# Reading a nanobody interface on a bacterial PD(D/E)XK endonuclease domain

The target is a bacterial protein with a PD(D/E)XK endonuclease domain, a fold best known from enzymes that cut DNA. The binder is a nanobody, a single antibody domain that touches its target mainly through three loops, CDR1, CDR2 and CDR3. No molecule described here has been made or tested: the structures are computed models, and every effect on binding is a prediction.

Target sequence: MRDTRLEAEGAEFLVLAHLLIEGMEAHKAYTTYPGYDVIALNPSKKRQCRIQVKSRYLTGDRVFGIRNFDCDFVVFAKLNRATPRGASPTGGVRPPELYVLPIDVVHKAKTEAKAMNAYRVRLAKIENADSFLNDWSLIKRFLDMDPS

Starting nanobody sequence: QVQLQESGGGLVQAGGSLRLSCAASGRTSIIAVMGWFRKAPGKEREFVAAIRLSVGTTYYADSVKGRFAFSRDNAKNTVYLQMNSLKPEDTAVYYCVAAILFGDGMIRESYYDYWGQGTQVTVSS

Computed backbone of the complex, before any changes:
Amino acid sequence: MRDTRLEAEGAEFLVLAHLLIEGMEAHKAYTTYPGYDVIALNPSKKRQCRIQVKSRYLTGDRVFGIRNFDCDFVVFAKLNRATPRGASPTGGVRPPELYVLPIDVVHKAKTEAKAMNAYRVRLAKIENADSFLNDWSLIKRFLDMDPS
Amino acid sequence: QVQLQESGGGLVQAGGSLRLSCAASGRTSIIAVMGWFRKAPGKEREFVAAIRLSVGTTYYADSVKGRFAFSRDNAKNTVYLQMNSLKPEDTAVYYCVAAILFGDGMIRESYYDYWGQGTQVTVSS
Repeated sequence: MRDTRLEAEGAEFLVLAHLLIEGMEAHKAYTTYPGYDVIALNPSKKRQCRIQVKSRYLTGDRVFGIRNFDCDFVVFAKLNRATPRGASPTGGVRPPELYVLPIDVVHKAKTEAKAMNAYRVRLAKIENADSFLNDWSLIKRFLDMDPS
Repeated sequence: QVQLQESGGGLVQAGGSLRLSCAASGRTSIIAVMGWFRKAPGKEREFVAAIRLSVGTTYYADSVKGRFAFSRDNAKNTVYLQMNSLKPEDTAVYYCVAAILFGDGMIRESYYDYWGQGTQVTVSS
């Protein structure tokens, strides 16, 4: 049986790795405040970016759930891990795809999931969603903003 | 691409009112903030007002607070700026602006990704 905690932790490390490779100081967040999983920093401008990571395991799954919007970005990690026994005609194992979503985009695309006391976000509801794929420059731009 | 089209400018006597409109078109789903800047003759462009679209929070320059008010038509991706108690000092070209990220710095021109062509507001004494 698959342990979903491992895939969630793995997705968080993928996000962290991308941020570091792009030249941003970043750390895993441990906190009692449940709004984000990773933090990126620009110390010279005294700015930080709070990032929530959401992951889906199976190839073709383009929907995630969210309850807490107290963050600056959501990175949706499509892990693309079809099971070999399930032999899906629509997909197999592929590299992970990471969508860098500003929180306001997530807000606009959310629909209520009352039975789960949560919201759902479908990539299909985000106009030109693929433009967010691997666009880490949005986080870098957020960190480089000049304060008022 | 996002395009912004202003309307509603014109000539009005001091103490009067105007309502500016800004319609966004194109890839409007990515817009986090819409707002207004103005440019008076001989002055630099200055921040007037902004709205965070996802939650509806509004922000105003001190010089217009209490006189100007935002509203919006969710169905049309359009924001409105109701300008009341207009003064000759409000005479300017008003530019609609939009940004894809919410954050500090919305009073700065460099914060905004998209700019309209501007609409003239003239307040006569």

Residues are counted straight along each chain, not by an antibody numbering scheme.

The site mixes greasy and charged surface. Helices supply the target's D104, H107, K108, S131, F132, L138, R141 and F142; strands supply R47, F73 and P102; loops add E127, D135, M145, D146, P147 and S148. In the starting model, the binder's CDR1 lies near K108, E127 and F132, and its CDR2 uses R52 and S54 to meet the target's D104. CDR3 places L101 among F73, P102, R141, F142 and M145, while its D113 pairs with R141.

## 1. G103E and G105N

Two glycines in CDR3 gain side chains, G103E and G105N. What might they find on the target? The pair brings a predicted gain and becomes the running best. Before, G103 only grazes the target's M145, and G105 makes a backbone hydrogen bond to S148. Now E103 forms a salt bridge with R47 and rests against M145, while N105 trades its hydrogen bond for simple contact with S148. In CDR1, R27 shifts from E127 and N128 toward S131 and D135. A negative side chain facing the positive R47 probably helps, though the two mutations are not tested apart.

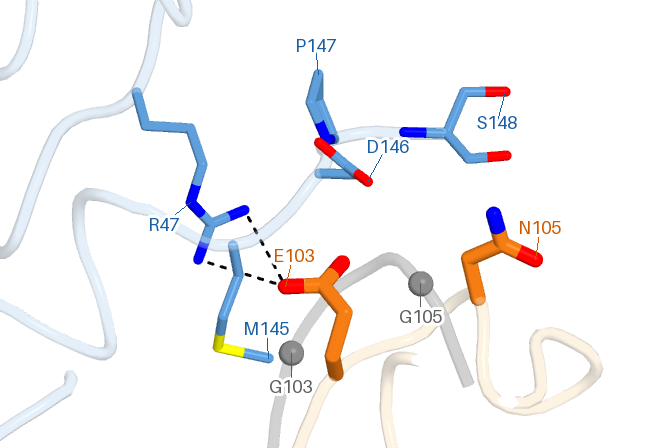
G103E and G105N near the target's R47, M145, D146, P147 and S148, with old side chains gray, new ones orange and target residues blue. In every panel, a dashed line is a polar contact in that particular model; some don't hold up in repeat predictions, and the text doesn't count them.

## 2. R27Y and R108S

How much does the binder need its arginines? This candidate carries R27Y in CDR1 and R108S in CDR3. The result is a large predicted loss, and the running best stays. There, R27 bonds to S131 and forms a salt bridge with the target's D135, while R108 pairs with D146. The model can't place the new version reliably, so its contacts remain unknown. Both mutations remove a positive charge that faced an acidic residue, which likely contributes.

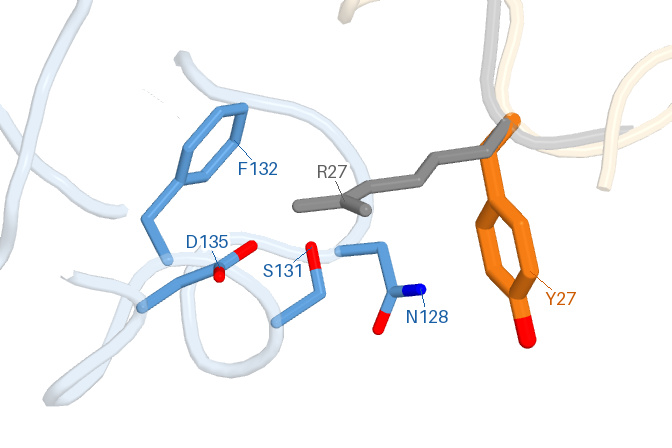
R27Y laid onto the earlier design's pose, near the target's N128, S131, F132 and D135.

## 3. S29F, I31D and S54Y

Could larger or more polar side chains add grip around K108? S29F and I31D alter CDR1, and S54Y alters CDR2. The prediction is a steep loss, so none is kept. In the running best, S29 makes a backbone hydrogen bond to K108 and its side chain bonds to the backbone of E127. I31 also reaches K108 through its backbone, and S54 bonds to the target's D104. No trustworthy placement emerges for the replacements. Bulky rings where small serines sat may crowd the surface, but the trio can't be untangled.

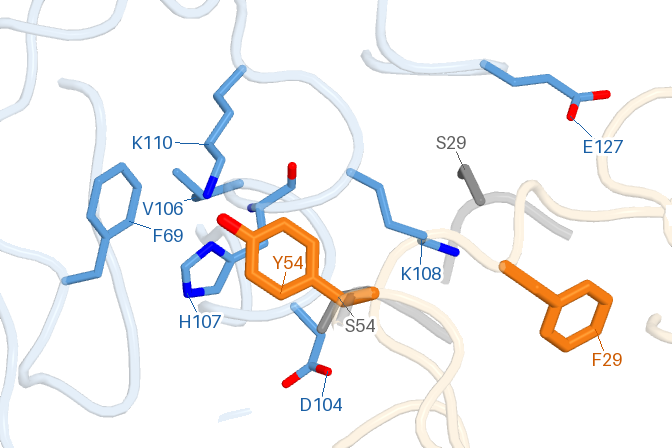
S54Y and S29F laid onto the earlier design's pose, near the target's F69, D104, V106, H107, K108, K110 and E127.

## 4. L101H and D113N

What if the central leucine of CDR3 turns polar and a nearby acid turns neutral? The candidate combines L101H with D113N, and it shows a predicted loss, plain but not among the largest. L101 touches F73, P102, R141, F142 and M145; H101 keeps only F73 and F142. D113 holds a salt bridge with the target's R141, whereas N113 has no lasting contact. Elsewhere, T28 loses its bond to E127, R108 loses its pairing with D146, and R27 ends up near R141, positive beside positive. Giving up the negative charge opposite R141 is a likely cost. The running best is unchanged.

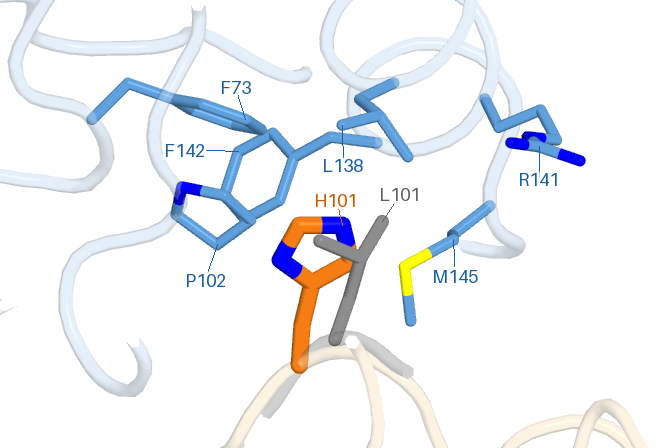
L101H near the target's F73, P102, L138, R141, F142 and M145.

## 5. G26A, F102P and Y111S

Which matters here: a small addition in CDR1, or two lost rings in CDR3? The three mutations are G26A, F102P and Y111S. Together they give a large predicted loss and are dropped. G26 merely skims E127, and F102 has only glancing contact with the target's D104 and F142, but Y111 rests firmly on M145. The new arrangement can't be modelled with confidence. Serine offers far less surface to M145 than tyrosine, a plausible part of the loss, though the other two mutations may share the blame.

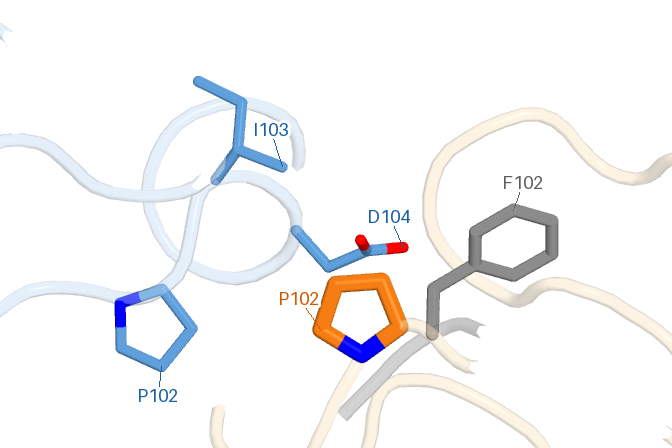
F102P laid onto the earlier design's pose, near the target's P102, I103 and D104.

## 6. I100P, L101G and F102P

Can the tip of CDR3 be rebuilt with two prolines around a glycine? I100P, L101G and F102P try exactly that. Another large predicted loss follows, and the running best holds. I100 leans on R141, and L101 touches five target residues; F102 adds little direct contact. Where the rebuilt loop would settle is unclear. Glycine has no side chain to replace leucine's broad greasy contact, which probably hurts, but the prolines could matter too.

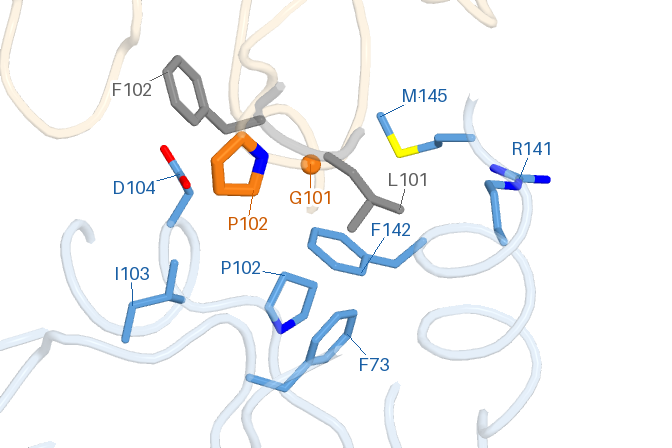
L101G and F102P laid onto the earlier design's pose, near the target's F73, P102, I103, D104, R141, F142 and M145.

## 7. S29T and I30K

S29T is a modest change in CDR1; its neighbor I30K is a bold one. Does the target accept the pair? The prediction says no, by a wide margin, and both are discarded. S29 bonds to K108 and E127, while I30 sits against the target's F132 and L138. The model offers no dependable view of T29 or K30. A charged lysine is a poor match for two greasy residues, so I30K is a reasonable suspect, though not an isolated one.

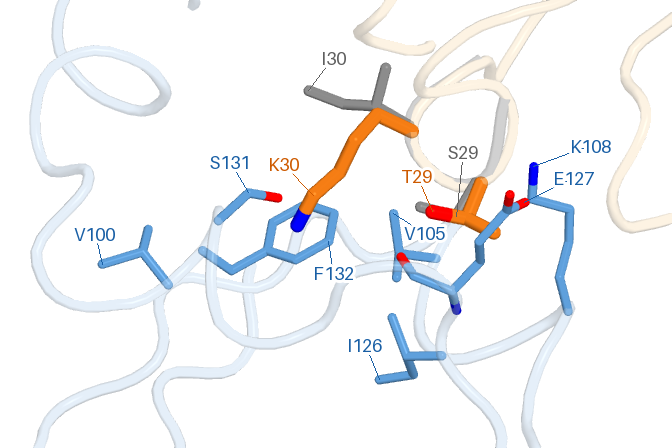
S29T and I30K laid onto the earlier design's pose, near the target's V100, V105, K108, I126, E127, S131 and F132.

## 8. I30E, N105R and D113E

Would a negative charge fare differently at position 30? I30E arrives with N105R and D113E, both in CDR3. The candidate takes a large predicted loss, leaving the running best in place. I30 touches F132 and L138, N105 touches S148, and D113 pairs with R141. None of the new contacts can be read with confidence. Glutamate, like lysine, puts charge against greasy surface, which may explain some of the drop. D113E keeps its charge but lengthens the side chain, and its own effect stays hidden.

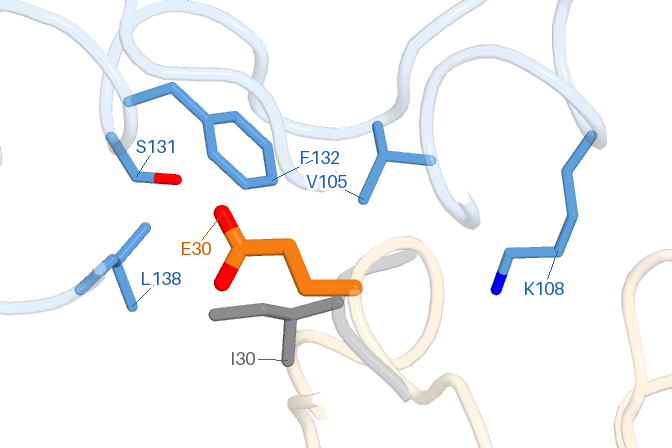
I30E laid onto the earlier design's pose, near the target's V105, K108, S131, F132 and L138.

## 9. I30Y and L101I

Suppose both greasy positions stay largely greasy: I30Y in CDR1 and L101I in CDR3. Is that enough? Not according to the prediction, which is again a large loss; neither mutation is carried forward. I30 meets F132 and L138, and L101 meets F73, P102, R141, F142 and M145. The replacements have no reliable modelled position. Polarity alone doesn't account for this result; side-chain size and shape may matter as well.

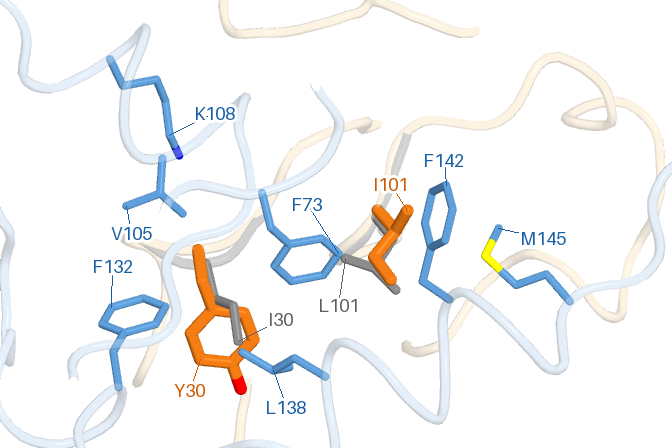
L101I and I30Y laid onto the earlier design's pose, near the target's F73, V105, K108, F132, L138, F142 and M145.

## 10. R27T and S54I

What happens when CDR1 gives up a charge and CDR2 gives up a hydroxyl? This candidate pairs R27T with S54I. It suffers a large predicted loss, and the running best remains. R27 bonds to S131 and pairs with D135; S54 bonds to the target's D104. The changed contacts can't be described with confidence. Threonine can't replace arginine's positive charge opposite D135, a likely handicap, but S54I may weigh just as much.

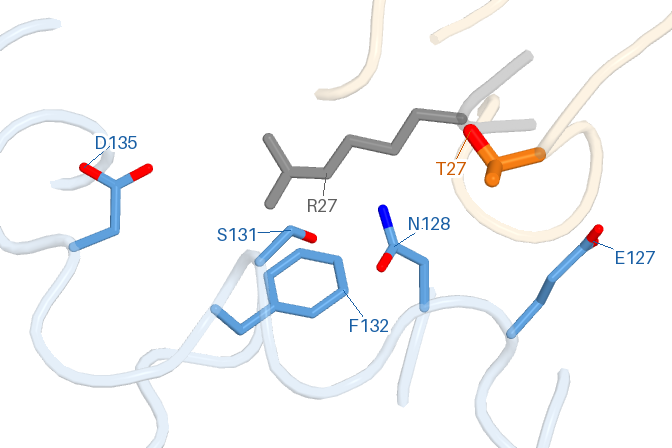
R27T near the target's E127, N128, S131, F132 and D135.

## 11. S29A and Y111W

Here CDR1 loses a hydroxyl through S29A, while CDR3 swaps one aromatic ring for a larger one through Y111W. How does the trade come out? It is a predicted gain, and both mutations join the running best. A29 keeps the backbone hydrogen bond to K108 and its contact with E127, but loses the side-chain bond to E127's backbone. W111 stays on M145, adds S148, and gains hydrogen bonds to R141 and to the backbone of D146. Next to it, S110 now bonds to R141 and D146. In exchange, I100 leaves R141 and R108 loses its salt bridge with D146. Tryptophan's larger aromatic surface probably helps, though S29A could contribute.

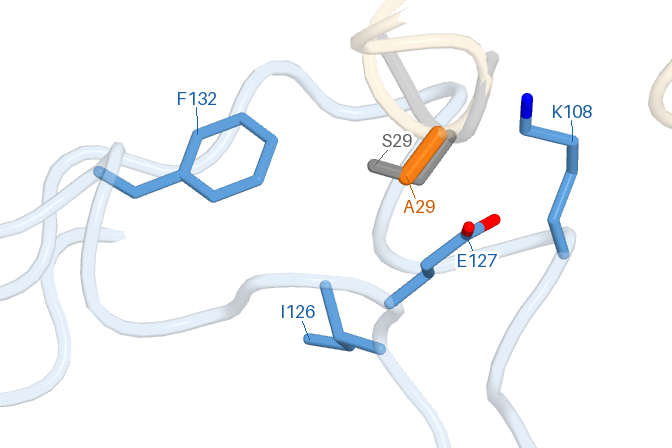
S29A near the target's K108, I126, E127 and F132.

## 12. A29P and L101Q

Can position 29 take a proline while position 101 takes a polar side chain? A29P and L101Q are tried together on the new running best. They bring a large predicted loss and go no further. A29 holds K108 through its backbone and touches E127; L101 still contacts F73, P102, R141, F142 and M145. The model doesn't settle on a believable arrangement for either replacement. Polar glutamine suits the greasy F73, F142 and M145 less well than leucine, which may be part of the story.

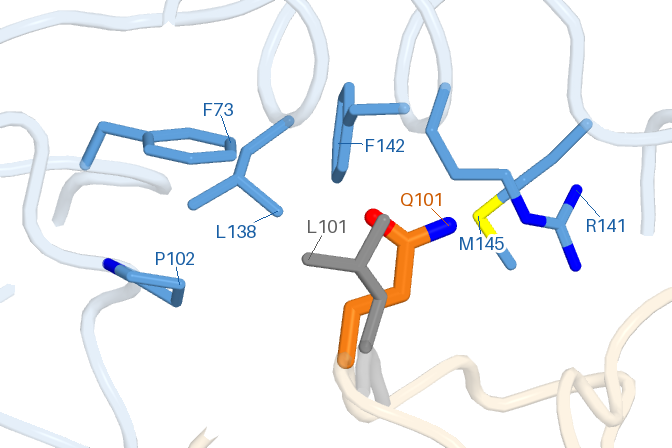
L101Q laid onto the earlier design's pose, near the target's F73, P102, L138, R141, F142 and M145.

## 13. F102H, D104S and R108K

Three CDR3 mutations come next: F102H, D104S and R108K. Do they change how the loop meets the target? They produce a predicted gain and enter the running best, yet the listed contacts hardly move. H102, like F102, just grazes the target's D104. S104 stays at the edge of S148, as the binder's D104 did. K108 keeps arginine's side-chain hydrogen bond to the backbone of P147, and its positive charge. The contacts don't explain the improvement, and no single mutation can claim it.

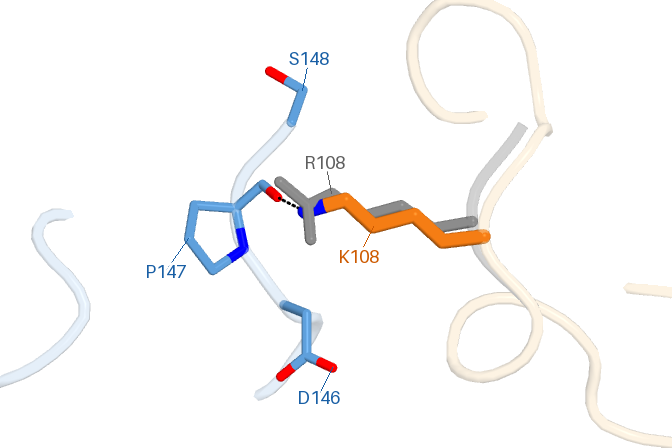
R108K near the target's D146, P147 and S148.

## 14. S110E and W111Y

What if position 111 returns to tyrosine while its neighbor gains a charge? The mutations are S110E and W111Y. The outcome is a large predicted loss, so S110 and W111 stay. E110 has no steady contact, where S110 bonded to R141 and D146. Y111 keeps M145 but gives up S148 and the hydrogen bonds to R141 and D146. K108 also releases P147. Glutamate near the acidic D146 likely brings repulsion, but the cost of W111Y can't be separated from it.

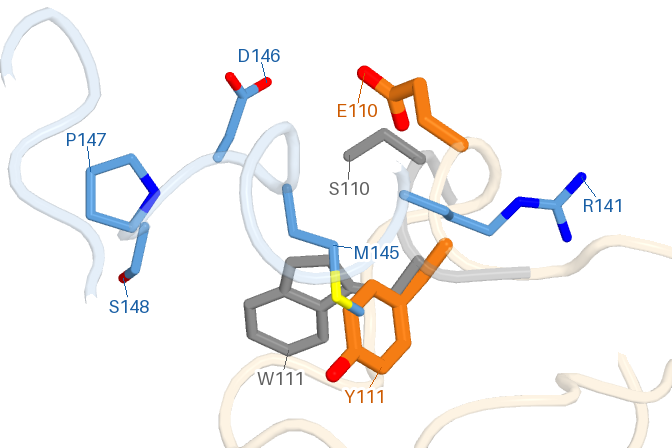
W111Y and S110E near the target's R141, M145, D146, P147 and S148.

## 15. S54Y, L101F and Y112W

Would more aromatic surface help in three places at once? S54Y changes CDR2, while L101F and Y112W change CDR3. The prediction is a large loss, and the running best stands. Y54 touches H107 and K108 but no longer bonds to the target's D104. F101 keeps all of L101's partners and adds P102, so its contacts alone don't reveal a problem. W112 finds no lasting contact, where Y112 at least brushed R141. Meanwhile S110 and W111 lose their backbone bonds to R141, and W111 also releases D146. Added bulk may disturb the fit, although the culprit is uncertain.

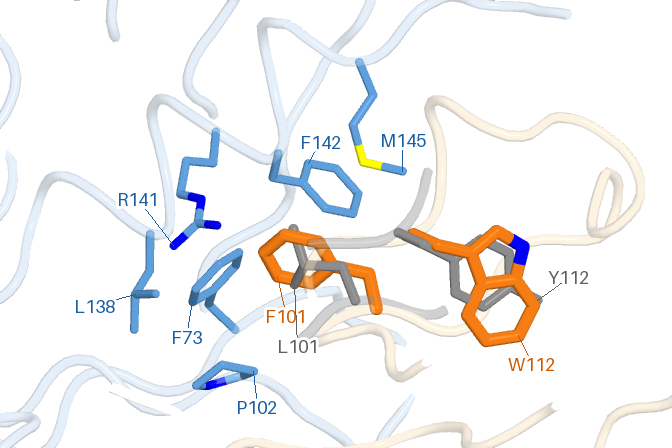
L101F and Y112W near the target's F73, P102, L138, R141, F142 and M145.

## The overall best

The overall best is candidate 13, which carries S29A, F102H, G103E, D104S, G105N, R108K and Y111W. Against the starting nanobody it shows a large predicted gain, with a confidently modelled interface.

Final nanobody sequence: QVQLQESGGGLVQAGGSLRLSCAASGRTAIIAVMGWFRKAPGKEREFVAAIRLSVGTTYYADSVKGRFAFSRDNAKNTVYLQMNSLKPEDTAVYYCVAAILHESNMIKESWYDYWGQGTQVTVSS

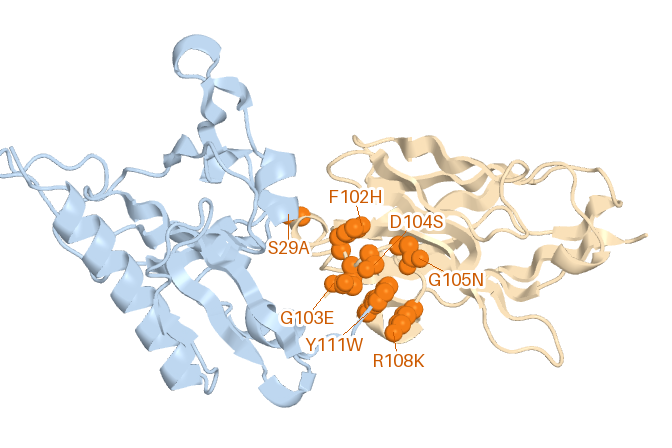
The whole final complex, with the target pale blue, the binder pale orange and the side chains that differ from the start shown as orange spheres.

## What this target wants from a binder

The predictions favor charges placed opposite their partners. In the final model, the binder's R27 faces D135, R52 faces the target's D104, E103 faces R47 and D113 faces R141. Both replacements of R27 and both of D113 come with losses, always alongside other mutations, so keeping these residues is the cautious choice. At position 108 a positive side chain is favored: lysine keeps the bond to P147, while serine appears only in a losing pair.

Greasy contacts need the right shape as well as the right chemistry. I30 suits F132 and L138, and lysine, glutamate and tyrosine there all accompany losses. L101 serves the pocket around F73, F142 and M145, and histidine, glycine, isoleucine, glutamine and phenylalanine all fall short in combination. At 111, a broad aromatic side chain is favored, with tryptophan the best supported.

Small residues look best at 29 and 54. Alanine is accepted at 29, while phenylalanine, threonine and proline appear in losing sets; S54 keeps its bond to the target's D104, and tyrosine and isoleucine do not improve on it. S110 also merits keeping beside D146. What to avoid, then, is charge against F132 and L138, acid near D146, and extra bulk where a small side chain already fits. Because most mutations were tried in groups, these are leanings rather than rules.